User: The target is a DUF7674 domain-containing protein from Dinghuibacter.

Target sequence: MGFGPEHRMINQYEVAACLKDELPQVSRGLSPLAALDVVANIQELTDYARKMASLMNLKEVRKCMVFAEKMYGKGNKYVRDVIENVFVFSFSTLFLGDRPRRKQLQALIPLSLYSVYVRQITAP

Starting nanobody, numbered sequentially along the chain: QVQLVESGGGLVQAGDSLRLSCAASGRDFSRYDMGWFRQALGKEREFVAVIDHERGSTYYTDSVKGRFTISRDNAKNTVYLQMNSLKPEDTAVYYCARLDPPRRRGGRISRLKYYWGQGTQVTVSS

Co-folded model of the target and the binder:
Amino acid sequence: MGFGPEHRMINQYEVAACLKDELPQVSRGLSPLAALDVVANIQELTDYARKMASLMNLKEVRKCMVFAEKMYGKGNKYVRDVIENVFVFSFSTLFLGDRPRRKQLQALIPLSLYSVYVRQITAP
Amino acid sequence: QVQLVESGGGLVQAGDSLRLSCAASGRDFSRYDMGWFRQALGKEREFVAVIDHERGSTYYTDSVKGRFTISRDNAKNTVYLQMNSLKPEDTAVYYCARLDPPRRRGGRISRLKYYWGQGTQVTVSS
């Protein structure tokens, strides 16, 4: 990484603060100890996104996608791994339903996360 | 196996300062993130401060920002918590913890793993 002032991958301890700031409704579902655990934080985000998708609340699903994209783009290797293996991995269950619903939800996926998803479903 | 021993707790008055120490046994102390946590009577254990092993970056829960400082001394296998401007609400058992990085096995990523000390009581009287 860089050698100057703060050059900024987001680490695992910063994800909870970001989540609290940007999606407090998701952060409130976490116990105090679990709030430090990035897997727990991203699982809570994933559960919220699935609930909002089942209600076709596209605005809230989009907020989840934007948050996950931010963590993936700015995160260190561990944060990126958690986004891939918890959030993106869940997309197969997120996209259950008829074709019009799936198409609307798929349109919300940022390109960087969609590329990860395609790799996951096409892996040998 | 790591063992963590906290010391420095006690009874103090509001506004006082206190410094906690945590001595870690075992090898490779410098390769692990370390943290302080606390548990007040009737409450769940909560994060107070964490210091990472790579850059020494520090992270604090909101209620202690500006008052508490976590630091580490890798030569002594010790992590510290300097607590200034103590309030009655800071009364708790304080735990040191080693935070083992999660591991990826197959398609799974493990939860954060904690190794806890025995705790040291801090009591702040009004």
């Amino acid at each position: 990484m860089g050698f100057g002032p703060e050059h900024r991958m987001i680490n695992q301890y910063e994800v909870a603060a970001c989540l609290k700031d940007e999606l407090p409704q998701v952060s409130r579902g976490l116990s105090p100890l679990a709030a430090l655990d990035v897997v727990a934080n991203i699982q809570e985000l994933t559960d919220y996104a699935r609930k909002m998708a089942s209600l076709m609340n596209l605005k809230e699903v989009r907020k989840c996608m934007v948050f996950a994209e931010k963590m993936y783009g700015k995160g260190n290797k561990y944060v990126r791994d958690v986004i891939e293996n918890v959030f993106v991995f869940s997309f197969s269950t997120l996209f259950l339903g008829d074709r019009p619903r799936r198409k609307q939800l798929q349109a919300l996926i940022p390109l960087s996360l969609y590329s990860v998803y395609v790799r996951q479903i096409t892996a040998p | 196996q790591v063992q963590l021993v906290e010391s420095g707790g006690g009874l103090v008055q509001a506004g006082d300062s206190l410094r906690l120490s945590c001595a870690a046994s075992g090898r490779d102390f410098s390769r692990y993130d370390m943290g302080w946590f606390r548990q007040a009577l009737g409450k769940e254990r909560e994060f107070v401060a964490v210091i990472d092993h790579e850059r020494g970056s520090t992270y604090y829960t909101d209620s202690v920002k500006g008052r508490f400082t976590i630091s580490r001394d890798n030569a002594k296998n010790t992590v510290y918590l300097q607590m200034n401007s103590l309030k009655p609400e800071d009364t708790a058992v304080y735990y040191c913890a080693r935070l083992d990085p999660p591991r990826r096995r197959g398609g799974r990523i493990s939860r954060l793993k904690y190794y806890w000390g025995q705790g040291t009581q801090v009591t702040v009287s009004s």

All structures and outcomes here are computed, with nothing measured in the laboratory.

The binder's Asp33, in CDR1, hydrogen-bonds to the target's Tyr13 and rests against it. What does Asp33His do?

Reply: It brings a large predicted loss, and the variant has no reliable pose. Histidine is bulkier than aspartate and lacks its negative charge, so it may fit poorly beside Tyr13.

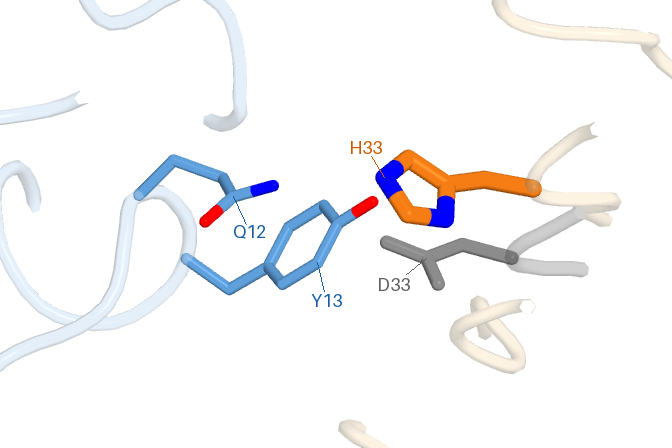
Asp33His beside target Gln12 and Tyr13, with the old side chain gray, the new one orange and target residues blue. These views use one predicted model apiece and draw its polar contacts as dashes; the text follows the consensus of the predictions, so the two can differ.

User: In CDR3, the binder's Tyr114 lies against the target's Leu33. What about Tyr114Asp?

Reply: This is computed to be unfavorable. Asp114 makes no lasting target contact, and the binder's Phe37 loses target Leu36, although new contacts form with target Gln12, Pro32 and Leu33. A short, charged side chain is probably a poor substitute for a ring covering a leucine.

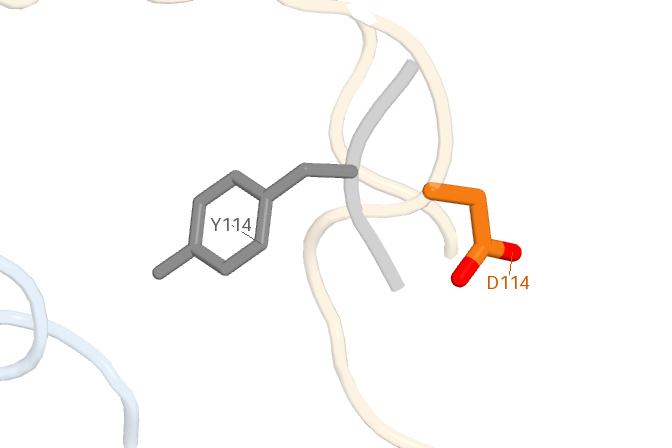
Tyr114Asp, with the old binder superimposed on the new pose.

User: Arg104 in CDR3 only grazes the target's Asp81 and Asn85. How does Arg104Pro compare?

Reply: The two are about level by the score, so arginine stays. Pro104 sits against Asp81. The arginine's charge seems to contribute little in this design, despite the nearby acid.

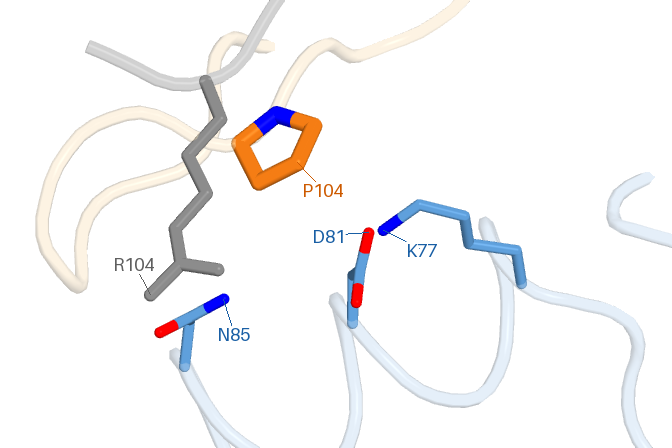
Arg104Pro with target Lys77, Asp81 and Asn85.

User: Ser110, also in CDR3, just brushes the target's Val39. What happens with Ser110Thr?

Reply: There is a predicted gain, making this the best design so far. Thr110 is still only in glancing contact with Val39, but the binder's Pro102 now packs against that valine. Threonine's branched side chain may steady the loop, which would make the benefit indirect.

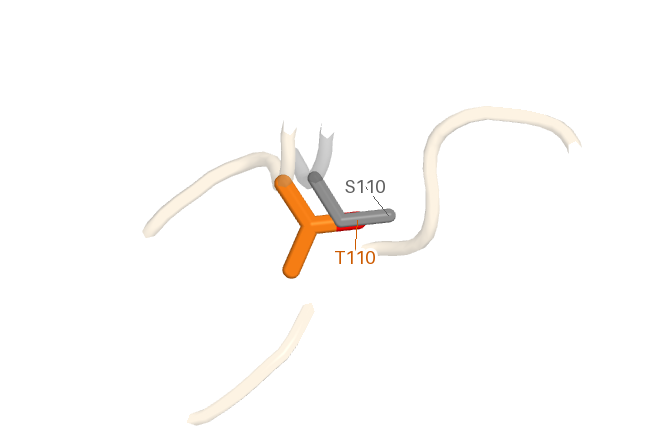
A close view of Ser110Thr.

User: With Thr110 in place, the binder's Arg111 forms a salt bridge with target Asp37 and lies along Asp37, Val39 and Ala40. What does Arg111Met do?

Reply: The variant is inferior by the score. Methionine keeps Val39 and Ala40 but loses Asp37, and the neighboring binder residue Leu112 comes away from target Leu36. It seems to replace the arginine's greasy stem while offering nothing in place of the charged tip.

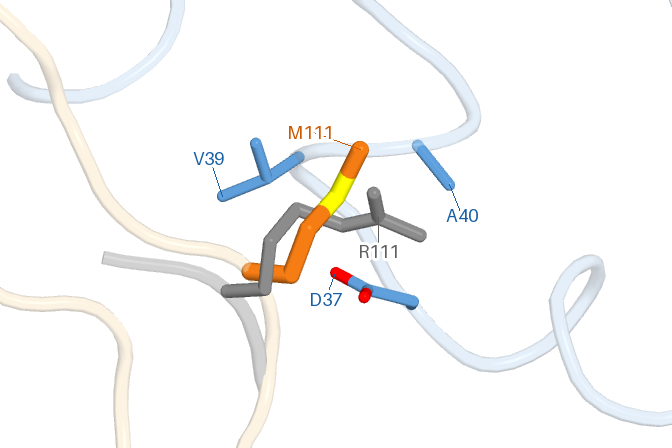
Arg111Met with target Asp37, Val39 and Ala40.

User: Back in CDR1, Asp33 has its hydrogen bond and packing with target Tyr13. How does Asp33His fare in the design carrying Thr110?

Reply: It is again computed to be strongly unfavorable, with no dependable pose. Getting the same result in both settings suggests a local problem with histidine, or with losing the aspartate.

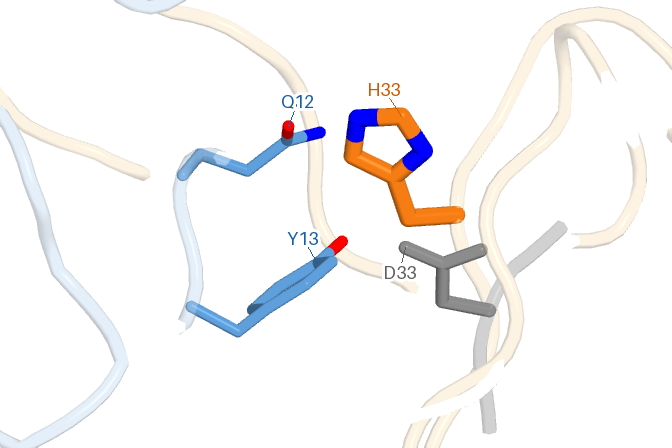
Asp33His near target Gln12 and Tyr13.

User: Val50 in CDR2 touches the target's Tyr13 and Leu36. What about Val50Trp?

Reply: The predicted loss is large, and the binder cannot be placed with confidence. Valine already reaches both target residues, so there is probably too little room for tryptophan's double ring.

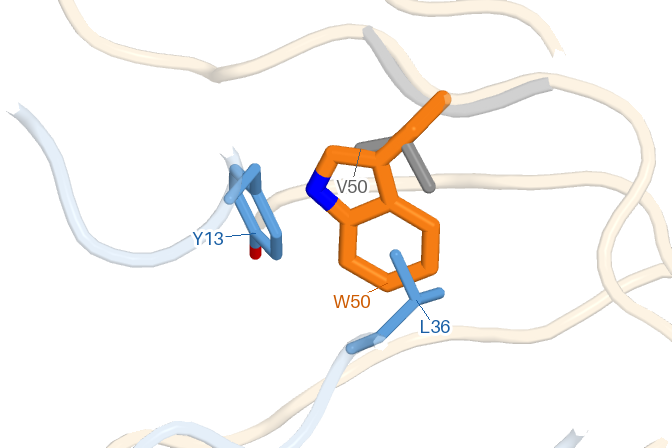
Val50Trp with target Tyr13 and Leu36, the variant superimposed on the earlier design's pose.

User: In the best design so far, the binder's Tyr114 packs against target Leu33 and also hydrogen-bonds to its backbone. What comes of Tyr114Trp?

Reply: By the score it is far inferior, and its pose is uncertain. Tryptophan is aromatic like tyrosine, but its wider ring may not fit the space beside Leu33.

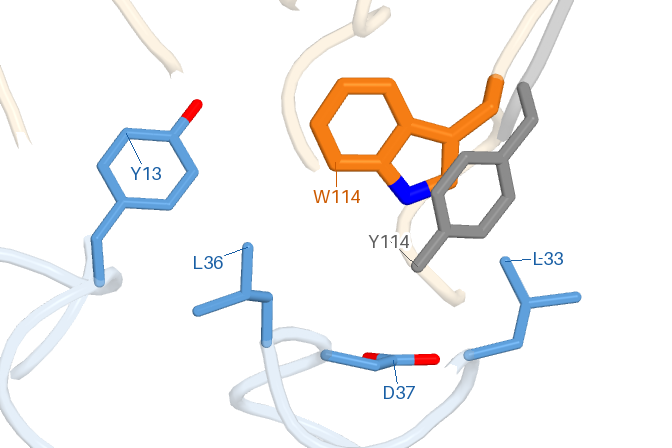
Tyr114Trp with target Tyr13, Leu33, Leu36 and Asp37.

User: What does Arg111Lys do, given that the binder's arginine pairs with target Asp37 and contacts Val39 and Ala40?

Reply: It gives a predicted loss. Lysine retains only Val39, and the salt bridge disappears despite the conserved charge. The binder's Phe37 and Leu112 both lose target Leu36, while its Arg45 gains a backbone hydrogen bond with target Leu33. Arginine's reach and flat, branched tip probably matter along with its charge.

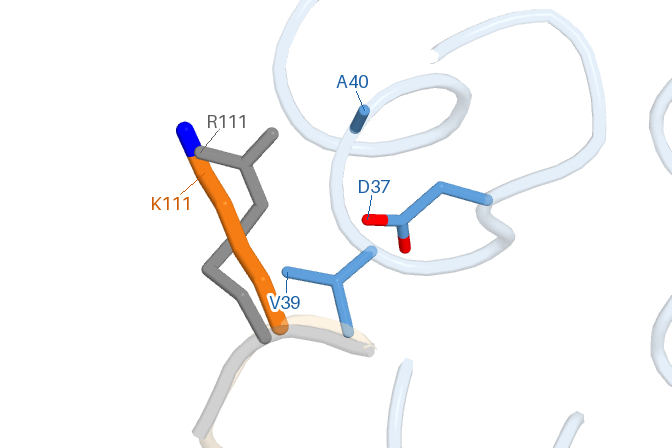
Arg111Lys with target Asp37, Val39 and Ala40.

User: And Tyr114Asn, replacing the binder tyrosine that covers target Leu33 and bonds to its backbone?

Reply: That change is computed to be highly unfavorable, and no trustworthy pose emerges. Asparagine can form hydrogen bonds, but it is likely too short and polar to cover the leucine.

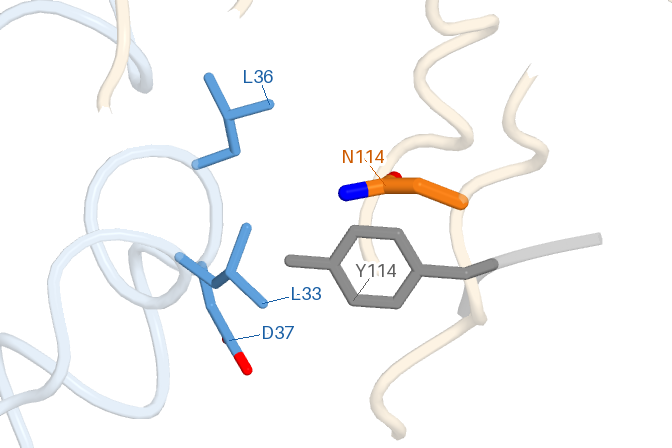
Tyr114Asn with target Leu33, Leu36 and Asp37.

User: Pro102 in CDR3 rests on the target's Val39. How does Pro102Val do?

Reply: There is essentially no predicted change, and proline is kept. Val102 has no persistent target contact, and the binder loses some packing on target Leu36 and Asp37. Meanwhile its framework residues Arg45, Glu46 and Phe47 gain contacts with target Leu33 or Pro32. These shifts may roughly cancel.

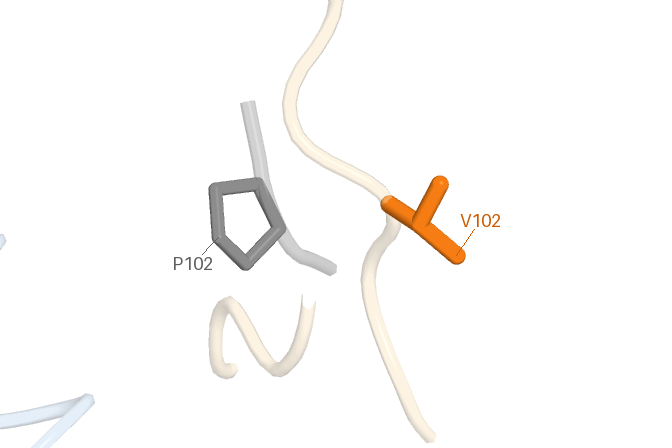
Pro102Val, with the old binder overlaid on the new pose.

User: Tyr114Ser also alters the binder residue that packs and hydrogen-bonds with target Leu33. What is the result?

Reply: Another large predicted loss, without a credible pose. Serine has a hydroxyl, as tyrosine does, but holds it close to the backbone. Together with aspartate and asparagine, it suggests that small polar residues cannot do the ring's job.

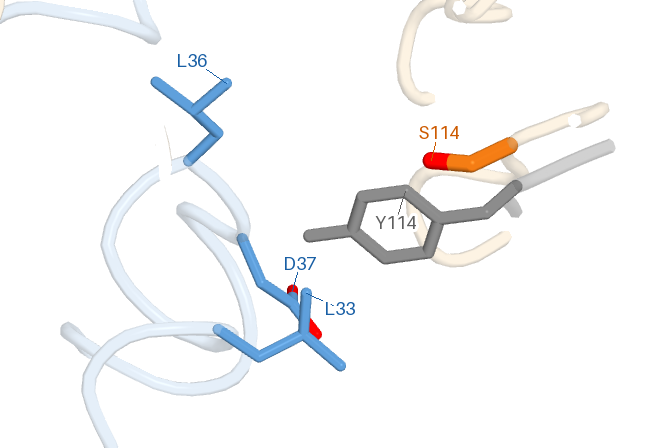
Tyr114Ser with target Leu33, Leu36 and Asp37.

User: What about Arg111Leu, at the binder position that bridges to target Asp37 and lies over Val39 and Ala40?

Reply: Leucine is inferior by the score. It packs against all the same residues but cannot form the salt bridge. The binder's Val50 and Leu112 also lose target Leu36, and its Tyr114 loses the hydrogen bond to target Leu33. Every replacement here gives up the pairing with Asp37, which points to that as the common cost.

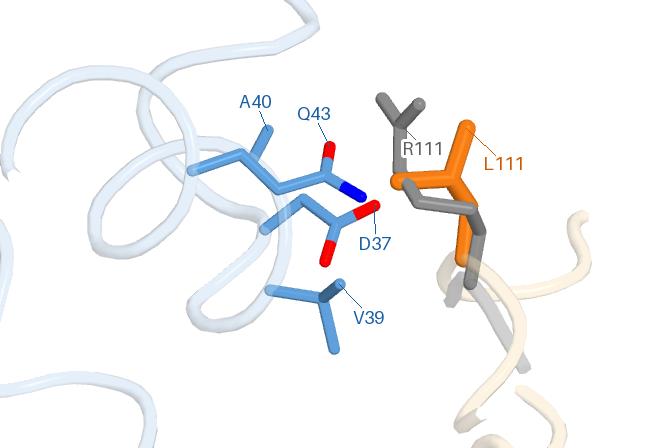
Arg111Leu with target Asp37, Val39, Ala40 and Gln43.

User: Next door, the binder's Leu112 sits against target Leu36 and Asp37. What does Leu112Tyr do?

Reply: It is computed to be unfavorable. Tyr112 hydrogen-bonds to target Gln12 and packs against Tyr13 and Asp37, but leaves Leu36. The binder's Arg111 loses its salt bridge and its Tyr114 loses the backbone hydrogen bond. The larger ring seems to win its contacts by displacing its neighbors.

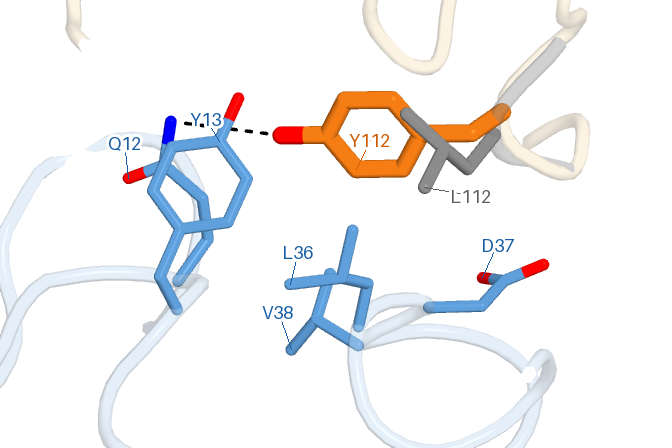
Leu112Tyr with target Gln12, Tyr13, Leu36, Asp37 and Val38.

User: Pro101 in CDR3 contacts the target's Tyr78. How does Pro101Leu turn out?

Reply: This variant is superior by the score and becomes the best design so far. Leu101 keeps Tyr78 and also reaches target Gln12. Elsewhere, the binder's Asp33 gains a hydrogen bond to Gln12, its Asp52 bonds to target Asn11, and its Glu54 forms a salt bridge with target Lys77. Leucine may fill a gap that proline leaves, helping CDR1 and CDR2 settle against the target.

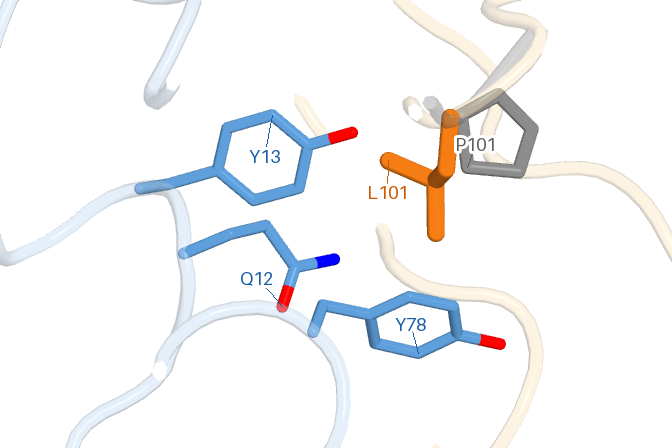
Pro101Leu with target Gln12, Tyr13 and Tyr78.

User: Now carrying Thr110 and Leu101, the binder still has Tyr114 packed on target Leu33 and bonded to its backbone. What about Tyr114Phe?

Reply: The result is a predicted gain, so Phe114 joins the best design so far. The hydrogen bond goes with the hydroxyl, but the ring now contacts both Leu33 and Leu36 of the target. Taken with the other variants here, this suggests that a single nonpolar ring suits these leucines and that the hydroxyl is dispensable.

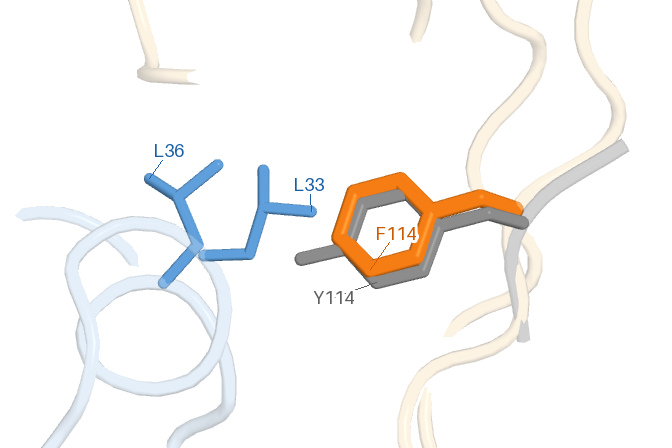
Tyr114Phe with target Leu33 and Leu36.

User: Arg55 in CDR2 has no consistent contact with the target. What does Arg55Glu do?

Reply: It is computed to be about neutral and is not carried forward. Glu55 makes no stable contact either, though the binder's Glu54 gains packing against target Tyr78. Position 55 probably lies too far outside the interface for the charge reversal to matter.

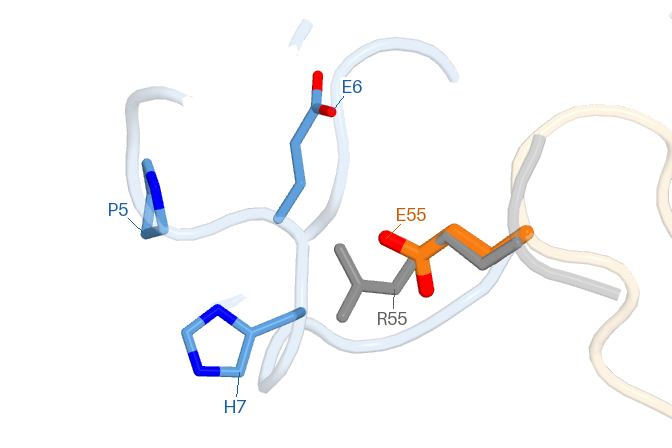
Arg55Glu with target Pro5, Glu6 and His7.

User: The binder's Leu101 touches target Gln12 and Tyr78. What happens with Leu101Tyr?

Reply: Tyrosine is far inferior by the score. It keeps those contacts, adds target Tyr13 and hydrogen-bonds to the backbone of target Leu36, while the binder's Ile109 picks up target Asp81. However, the binder's Asp33 and Asp52 lose their bonds to target Gln12 and Asn11, and its His53 leaves target Tyr78. The ring may overfill the space and push CDR1 and CDR2 away, though the contacts alone do not account for so large a drop.

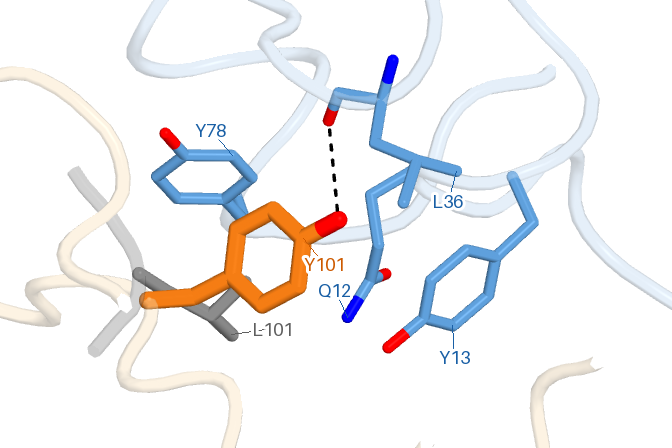
Leu101Tyr with target Gln12, Tyr13, Leu36 and Tyr78.

User: Which design comes out best overall?

Reply: The one combining Ser110Thr, Pro101Leu and Tyr114Phe, all in CDR3. It shows a large predicted gain over the start, and its interface is modelled with confidence.

Final sequence: QVQLVESGGGLVQAGDSLRLSCAASGRDFSRYDMGWFRQALGKEREFVAVIDHERGSTYYTDSVKGRFTISRDNAKNTVYLQMNSLKPEDTAVYYCARLDLPRRRGGRITRLKFYWGQGTQVTVSS

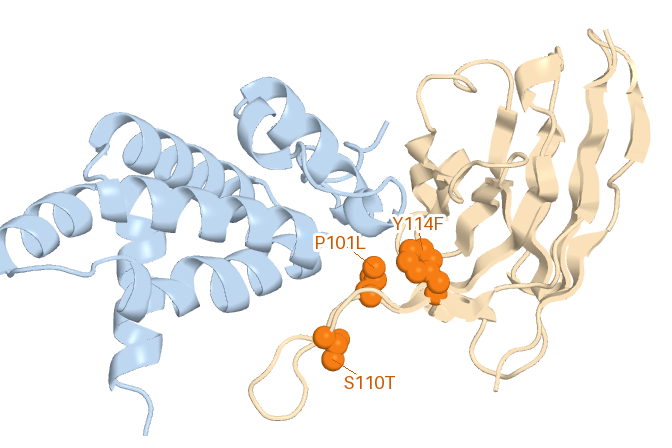
The whole final complex, with the target pale blue, the binder pale orange and side chains that differ from the start as orange spheres.

User: What does this target want from a binder?

Reply: The predictions favor well-fitted nonpolar cover for the target's Leu33 and Leu36. On the binder, that means phenylalanine at 114 and leucine at 112, supported by framework Phe37, Phe47 and Trp116. Beside this patch, they favor arginine at binder position 111, pairing with target Asp37 while lying across Val39 and Ala40.

Around the target's Gln12, Tyr13 and Tyr78, they favor a binder with aspartate at 33 for hydrogen bonding, a compact valine at 50 and a medium-sized leucine at 101. The binder's Asp52, His53, Glu54, Tyr59 and Leu99 also contact this region and nearby Asn11 and Lys77, though no variant tests them. Threonine is preferred to serine at 110, perhaps for loop shape, while positions 55, 102 and 104 each tolerate the one replacement tried.

The predictions argue against histidine at binder position 33, small polar residues at 114, and trading Arg111 for lysine or a nonpolar residue. They also disfavor oversized rings, namely tryptophan at 50 or 114 and tyrosine at 101 or 112.